# Mutating an antibody interface with the RelE toxin

The target was RelE, a translation-repressing toxin from a toxin-antitoxin system of Pseudomonadota bacteria. The site spanned strands rich in lysine and arginine, together with neighbouring loops.

Target sequence: MLFMHTVVETPEYLSAAKKAGMTDGEREAAVEFLANNPDAGDIIPGTGGCRKVRIAKEGKGKSGGYRVITFYTMEDEPVFLLTVISKGKQANLTAAQKSDLKKGKGK

The binder was an antibody Fv, made of heavy (VH) and light (VL) variable domains.

Starting sequences: VH: QVQLQQWGAGLLKPSETLSLTCAVYGGSFSSALWSWIRQPPGKGLEWIGEIDSSGSTDYNPSLKSRVTMSVDTSKNQFSLKVSSVTAADTAVYFCARWDDFDNVFDVWGKGTTVTVSS VL: QSVLTQPPSASGTPGQRVSISCSGSSSNIGNNNVWWYQQLPGTAPKLLIFDNNFRPSGVPDRFSGSKSGTSASLAISGLRSEDEADYYCAAYGEDHSTKVFGTGTKVTVL

Here is the predicted structure of the unmutated complex.
Amino acid sequence: MLFMHTVVETPEYLSAAKKAGMTDGEREAAVEFLANNPDAGDIIPGTGGCRKVRIAKEGKGKSGGYRVITFYTMEDEPVFLLTVISKGKQANLTAAQKSDLKKGKGK
Amino acid sequence: QVQLQQWGAGLLKPSETLSLTCAVYGGSFSSALWSWIRQPPGKGLEWIGEIDSSGSTDYNPSLKSRVTMSVDTSKNQFSLKVSSVTAADTAVYFCARWDDFDNVFDVWGKGTTVTVSS
Amino acid sequence: QSVLTQPPSASGTPGQRVSISCSGSSSNIGNNNVWWYQQLPGTAPKLLIFDNNFRPSGVPDRFSGSKSGTSASLAISGLRSEDEADYYCAAYGEDHSTKVFGTGTKVTVL
């Protein structure tokens, strides 16, 4: 059985990745990692099952990086990349952002 | 860099209300979640709850009926009240910063010993 | 069940390796990252490991963490007398909101 999953980079994620300064290499690394680890990260309370996944910045230590916000429900479905934050730009999701994720998840 | 200073009454009688306050220095109050954690003598750690700068709270379900947290953003302070205390509430109480980016308690107060008599 | 179970004690002589287990369930450790705290006597806990195996700045590399399935492990290599402390694992509980600490392990350096 295949262990790789389809990863869907949503338009909102792509816009957030550009604003966070993610390089093409960092985006490719995120896709490769999540295709093999679709349930990685912690579930975020208040988002209806979204997860927060650590993705390393190029040239940064272990404490830096991005948090990619994902949604994944079952083995036969894609992993959706919904948005991304970085510690230098936005340290935490707001309550409004969590509510928006709950409303918009699934695509 | 970030420091937490905590205070409150350390000796209570059964049925009284425990009240503790924690002040935040050297960091952004609005960028983190603020928690209380307690440790009974010789025992492990128990998370009590957390509060953000807007006053939104989340409490440990086992304590939720007796716990109230509040925030005073003008003073960069947050507070804990535990009602109807018993000897089982005797513990060292710590305030701590929850870093939601890394999902850790990364800064802790020094602790306040609370003893409930009898 | 939101209990994270650790052995109550572990011991070693200076220079040896000590490992501390943390056993949970599919709904806590299985679904969430694990972090570890060191608590010296009479002090507040100190963050030691987060995101299963990452060390914050200032934590010696002789401390390492790992996670597999519903269990996690903290290892202390090159054991030193200053490592004598209580160690706690932690993770989100079944509700994905409550922070749950493990039962704690006292490490003794012989």

All structures, and every gain or loss in binding, came from computation and were never checked by experiment. Residues are numbered sequentially along each chain, rather than by an antibody scheme, and those without a VH or VL label belong to RelE. Each mutant was built from and compared with the parent sequence, meaning the best design up to that point.

## 1. VH Asp102 and VL His96

Changing VH aspartate 102 to glutamine in CDR-H3 and VL histidine 96 to glutamate in CDR-L3 gave a large predicted loss. The aspartate had formed salt bridges with Arg67 and Lys87, while the histidine had rested against Ile43. The mutant could not be placed reliably on RelE. Removing a paired charge and putting an acid beside a hydrophobic residue were both plausible causes.

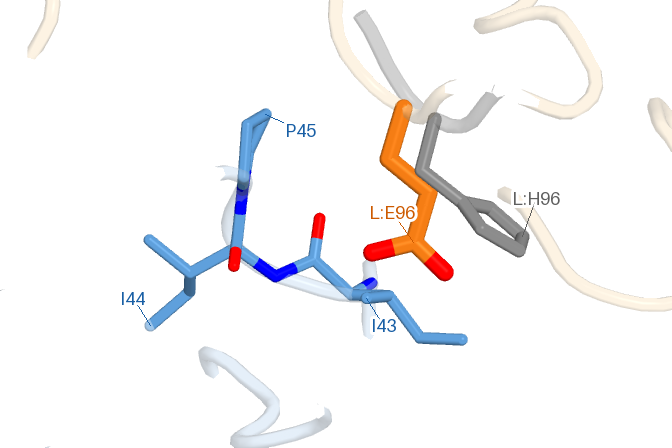
VL histidine 96 (gray) to glutamate (orange) near RelE Ile43, Ile44 and Pro45 (blue), with the mutant overlaid on the parent's pose. Throughout, dashed lines are the polar contacts of just the one model drawn; the text goes by what most predictions agree on, which may be fewer bonds.

## 2. VL His96

On its own, VL histidine 96 to phenylalanine caused a large predicted loss. Phenylalanine might have seemed a natural partner for Ile43, yet no dependable binding arrangement emerged. Histidine's smaller size or polar nitrogens may have mattered, although its contact with Ile43 did not reveal why.

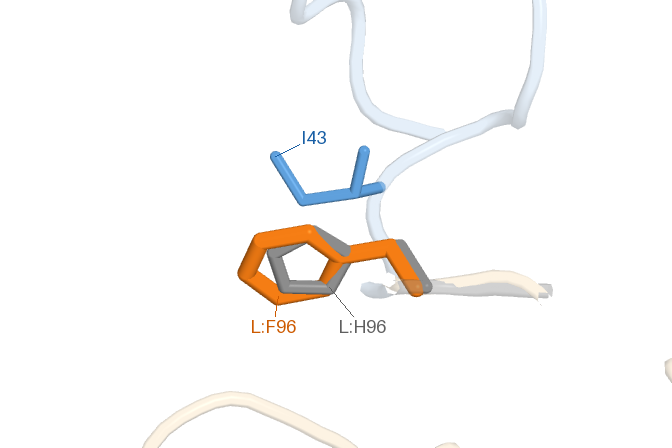
VL histidine 96 to phenylalanine beside RelE Ile43.

## 3. VH Asp100

Mutating VH aspartate 100 to glutamine in CDR-H3 produced a predicted gain. Salt bridges to Lys52 and Lys98 disappeared, but the backbone hydrogen bond to Lys52 stayed, and a side-chain hydrogen bond to Asn92 replaced a backbone one. Next door, VH Phe101 gained a backbone-to-backbone bond with Ala91. The longer, neutral amide may have seated the loop better. This mutant became the parent sequence.

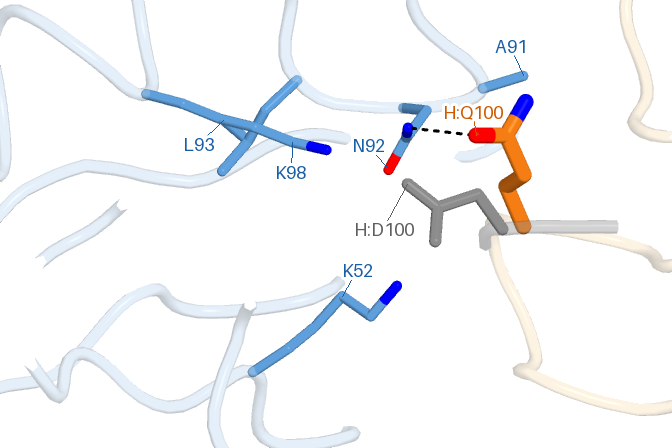
VH aspartate 100 to glutamine among RelE Lys52, Ala91, Asn92 and Lys98.

## 4. VH Phe101

VH phenylalanine 101 to glutamine, also in CDR-H3, led to a large predicted loss. The ring had nestled among Gly65, Tyr66, Arg67, Ile85, Ser86, Lys87 and Ala91. Without it, the binding geometry was uncertain. A flexible, polar amide probably could not replace that broad, flat packing surface.

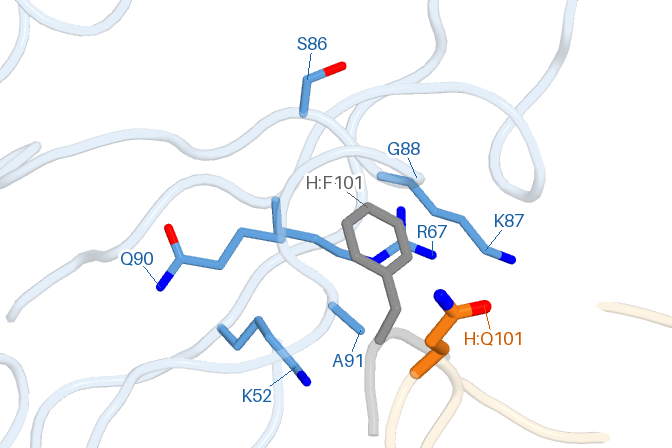
VH phenylalanine 101 to glutamine near RelE Arg67, Ser86, Lys87 and Ala91.

## 5. VH Asp102 and VL Asp51

This mutant combined VH aspartate 102 to glutamate with VL aspartate 51 to threonine in CDR-L2, and the predicted loss was large. Both aspartates had paired with Arg67, and the VH one with Lys87 too. No trustworthy complex was obtained. Glutamate kept the charge but lengthened its reach, whereas threonine removed a charge, so either could have upset the pairing.

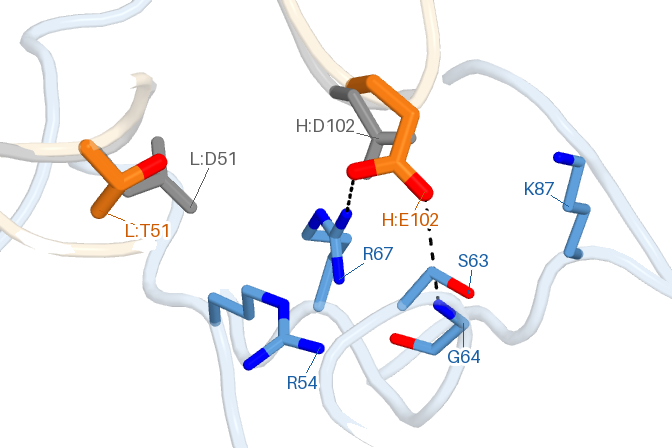
VH aspartate 102 to glutamate and VL aspartate 51 to threonine near RelE Arg54, Arg67 and Lys87.

## 6. VH Gln100 and VL Asn33

Together, VH glutamine 100 to phenylalanine and VL asparagine 33 to glutamine in CDR-L1 brought a predicted loss. The ring reached Ile44, Ile69, Ile85 and Leu93 but gave up the side-chain bond to Asn92, while VL Gln33 added a hydrogen bond to Asp42. The antibody shifted, separating VH Phe101 from Tyr66 and breaking the bonds between VL Asn31 and Arg51. Extra local packing apparently came at a cost elsewhere.

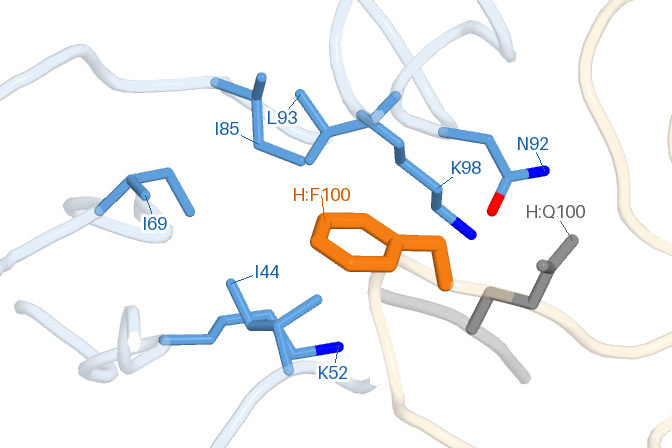
VH glutamine 100 to phenylalanine among RelE Ile44, Ile69, Ile85, Asn92 and Leu93.

## 7. VL Asn32 and Asn33

In CDR-L1, VL asparagine 32 to glutamine plus VL asparagine 33 to histidine resulted in a predicted loss. The first position still only grazed RelE, and the second kept its contacts with Gly41 and Asp42. Elsewhere, VL Asn31 lost a hydrogen bond to Arg51, and Arg67 lost its salt bridges to VH Asp102 and VL Asp51. The local contacts offered no clear explanation.

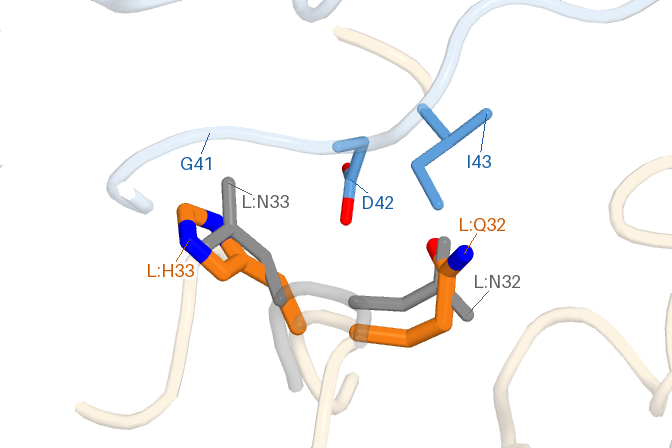
VL asparagine 32 to glutamine and VL asparagine 33 to histidine beside RelE Gly41, Asp42 and Ile43.

## 8. VL Asn31 and Phe54

VL asparagine 31 to leucine in CDR-L1, with VL phenylalanine 54 to methionine in CDR-L2, yielded a predicted gain. Leucine gave up a side-chain hydrogen bond to Arg51 but kept the backbone bond and the packing against Ile43. Methionine touched Arg54 more lightly than the ring had. VH Asp102 gained a backbone bond to Arg54, and VL Asn32 settled against Asp42.

The Arg67 salt bridges vanished here too, so they were apparently dispensable. Leucine may have suited the hydrophobic Ile43, but neither mutation was tested alone. Both entered the parent sequence.

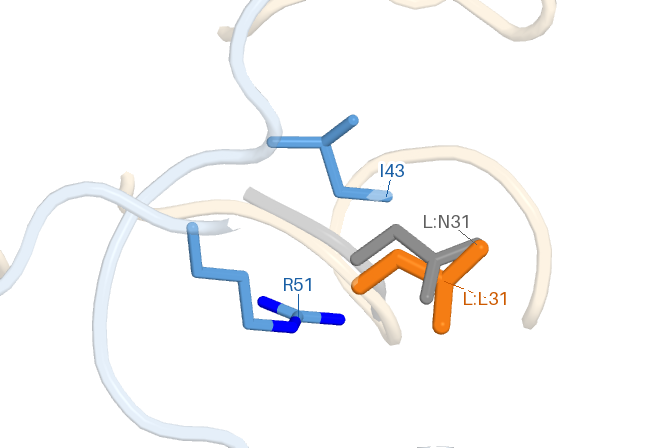
VL asparagine 31 to leucine beside RelE Ile43 and Arg51.

## 9. VH Asp102 and VL His96

Pairing VH aspartate 102 to glutamine with VL histidine 96 to leucine caused a large predicted loss. In the parent sequence, the aspartate bridged to Arg54 and Lys87, and the histidine lay against Ile43. The mutant's placement was too uncertain to interpret. Glutamine could not have kept those salt bridges, though losing the histidine may have contributed as well.

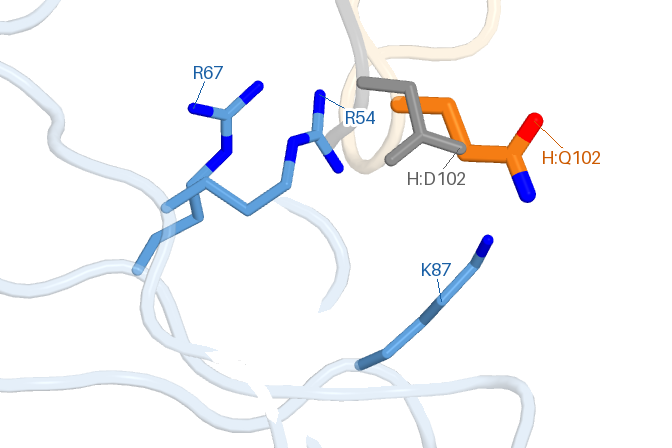
VH aspartate 102 to glutamine near RelE Arg54, Arg67 and Lys87, with the mutant overlaid on the parent's pose.

## 10. VL Ser97

Changing VL serine 97 to tyrosine in CDR-L3 left predicted binding about the same. Both side chains merely brushed Pro45, so the added ring seemed to find little to hold. The parent sequence kept its serine.

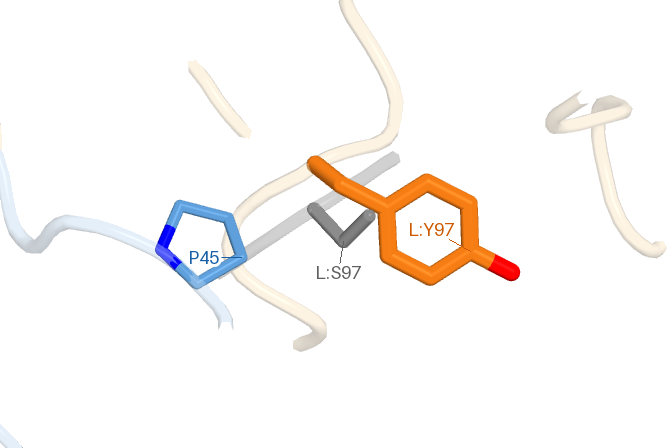
VL serine 97 to tyrosine beside RelE Pro45.

## 11. VH Asp58 and VL Ser97

With VH aspartate 58 to asparagine in CDR-H2 and VL serine 97 to phenylalanine came a predicted gain. Neither residue at VH position 58 contacted RelE consistently, and phenylalanine, like serine, only skimmed Pro45. The contacts did not explain the result. Both mutations were carried forward.

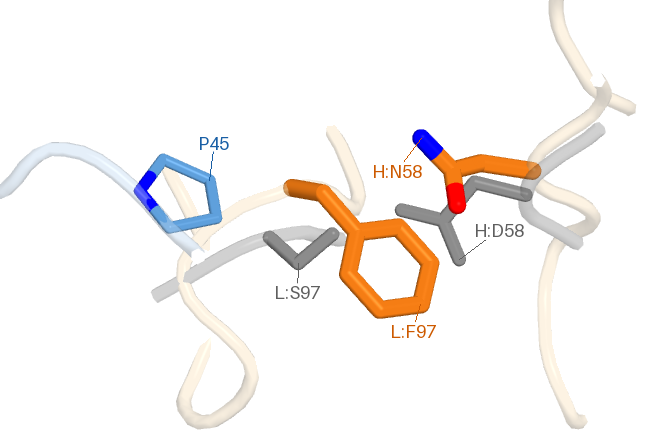
VL serine 97 to phenylalanine and VH aspartate 58 to asparagine, shown with RelE Pro45.

## 12. VL Tyr92 and Phe97

For VL tyrosine 92 to arginine and VL phenylalanine 97 to alanine, both in CDR-L3, the predicted loss was large. Arginine kept the packing against Asp42, adding a salt bridge to it and a hydrogen bond to the Ile43 backbone. Alanine lost the light touch on Pro45. Meanwhile, VH Phe101 lost its packing with Gly65 and Tyr66 and its backbone bond to Ala91, which may have outweighed the new polar contacts.

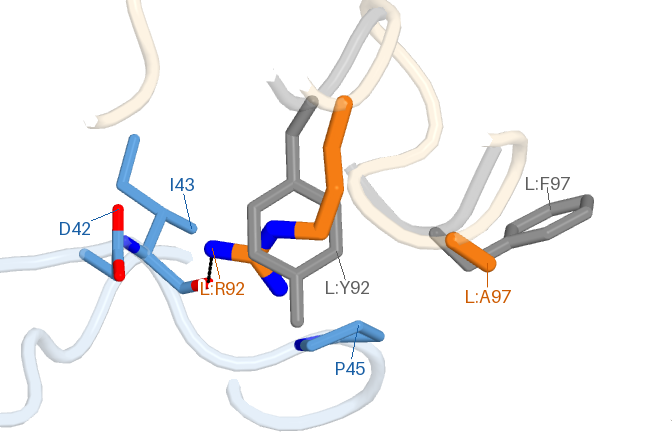
VL tyrosine 92 to arginine and VL phenylalanine 97 to alanine near RelE Asp42, Ile43 and Pro45.

## 13. VH Asn103 and VL His96

VH asparagine 103 to aspartate in CDR-H3, alongside VL histidine 96 to tyrosine, gave a large predicted loss. Aspartate traded hydrogen bonds with Asp42 and Lys52 for a salt bridge to Lys52. Tyrosine lay against Pro45 and Lys98 instead of Ile43. The antibody moved, and the resulting loss of bonds from VH Gln100 to Asn92 and VH Phe101 to Ala91 was a likely cost.

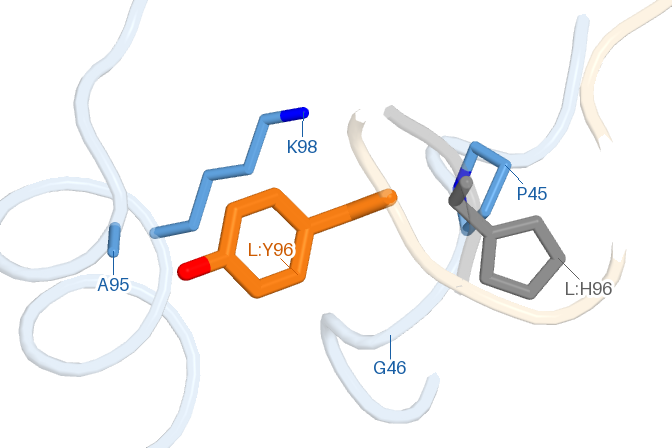
VL histidine 96 to tyrosine near RelE Pro45 and Lys98, with the parent overlaid on the new pose.

## 14. VH Gln100 and Asn103

Combining VH glutamine 100 to arginine with VH asparagine 103 to aspartate made no appreciable predicted difference. Arginine kept the backbone bond to Lys52 and still lay against Asn92, though without hydrogen bonding to it. Aspartate paired with Lys52 and Arg67. The effects may have cancelled, but tolerance of aspartate here pointed toward VL Tyr96 as the problem in mutant 13. The parent sequence was retained.

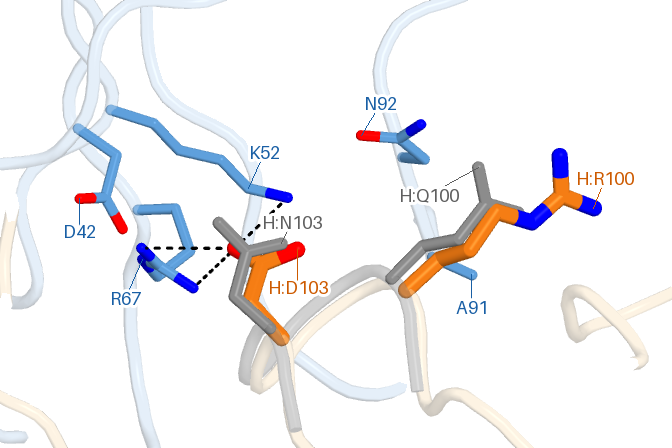
VH glutamine 100 to arginine and VH asparagine 103 to aspartate near RelE Asp42, Lys52, Arg67 and Asn92.

## 15. VL Met54 and His96

After VL methionine 54 to asparagine and VL histidine 96 to isoleucine, a large predicted loss followed. Packing against Arg54 and Ile43, respectively, dwindled to glancing contact. The antibody also shifted, and VH Phe101 lost Gly65, Tyr66 and its bond to Ala91. Looser VL contacts may thus have unsettled CDR-H3.

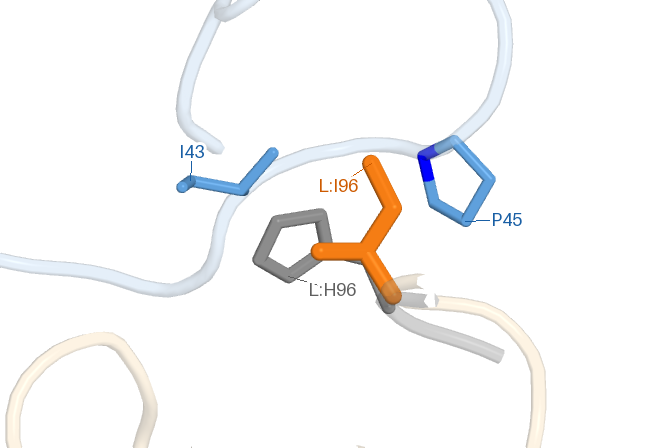
VL histidine 96 to isoleucine beside RelE Ile43 and Pro45.

## 16. VH Gln100 and VL His96

Returning VH glutamine 100 to aspartate while changing VL histidine 96 to methionine produced a large predicted loss. Aspartate regained the Lys52 salt bridge but lost the Asn92 hydrogen bond, and methionine still met Ile43. Elsewhere, VH Asp102 lost its backbone bonds to Arg54 and Arg67, and VL Asp51 approached the like-charged Asp42. Undoing mutant 3 probably contributed, although methionine's share could not be separated.

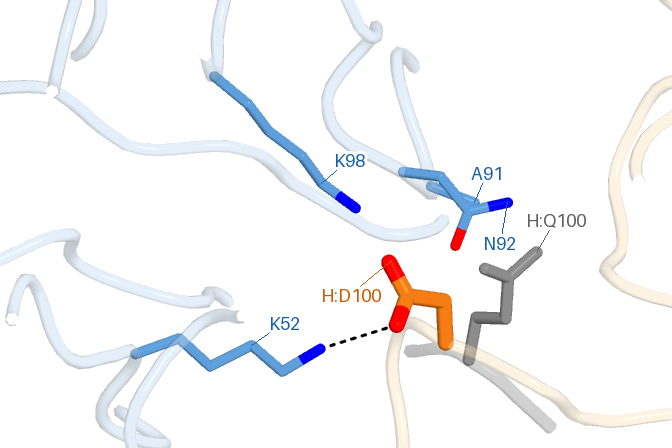
VH glutamine 100 to aspartate among RelE Lys52, Ala91, Asn92 and Lys98.

## The final design and what RelE wanted

Mutant 11 was the best overall, carrying VH Asn58 and Gln100 with VL Leu31, Met54 and Phe97. It showed a large predicted gain over the start, and its interface was modelled with moderate confidence.

Final sequences: VH: QVQLQQWGAGLLKPSETLSLTCAVYGGSFSSALWSWIRQPPGKGLEWIGEIDSSGSTNYNPSLKSRVTMSVDTSKNQFSLKVSSVTAADTAVYFCARWDQFDNVFDVWGKGTTVTVSS VL: QSVLTQPPSASGTPGQRVSISCSGSSSNIGLNNVWWYQQLPGTAPKLLIFDNNMRPSGVPDRFSGSKSGTSASLAISGLRSEDEADYYCAAYGEDHFTKVFGTGTKVTVL

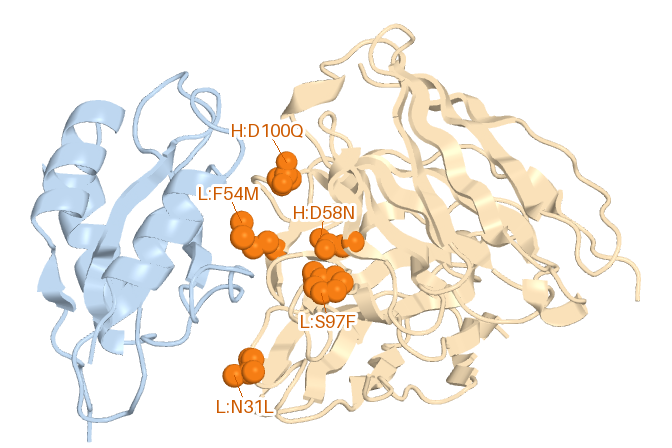
The final complex, with RelE in pale blue, the antibody in pale orange and side chains that differ from the start as orange spheres.

The predictions favored an interface built around CDR-H3. VH Phe101 supplied a broadly packed aromatic ring, and VH position 100 did better with glutamine bonding to Asn92 than with aspartate, despite the nearby lysines. A short acid at VH position 102 appeared to suit Arg54 and Lys87, although it was never mutated alone.

On VL, the predictions favored histidine at position 96 against Ile43. Every mutant replacing it suffered a large predicted loss, though only phenylalanine was tested in isolation. VL Leu31, Asn32, Asn33 and Tyr92 covered the loop around Asp42 and Ile43 with packing and hydrogen bonds, while VL Asp51 and Met54 met Arg54. VL position 97 tolerated both serine and aromatic rings.

The changes to avoid, by these predictions, were replacing VH Phe101 or VL His96, disturbing the acids facing RelE's basic patch, and adding bulk or salt bridges at the expense of the fit around VH Phe101.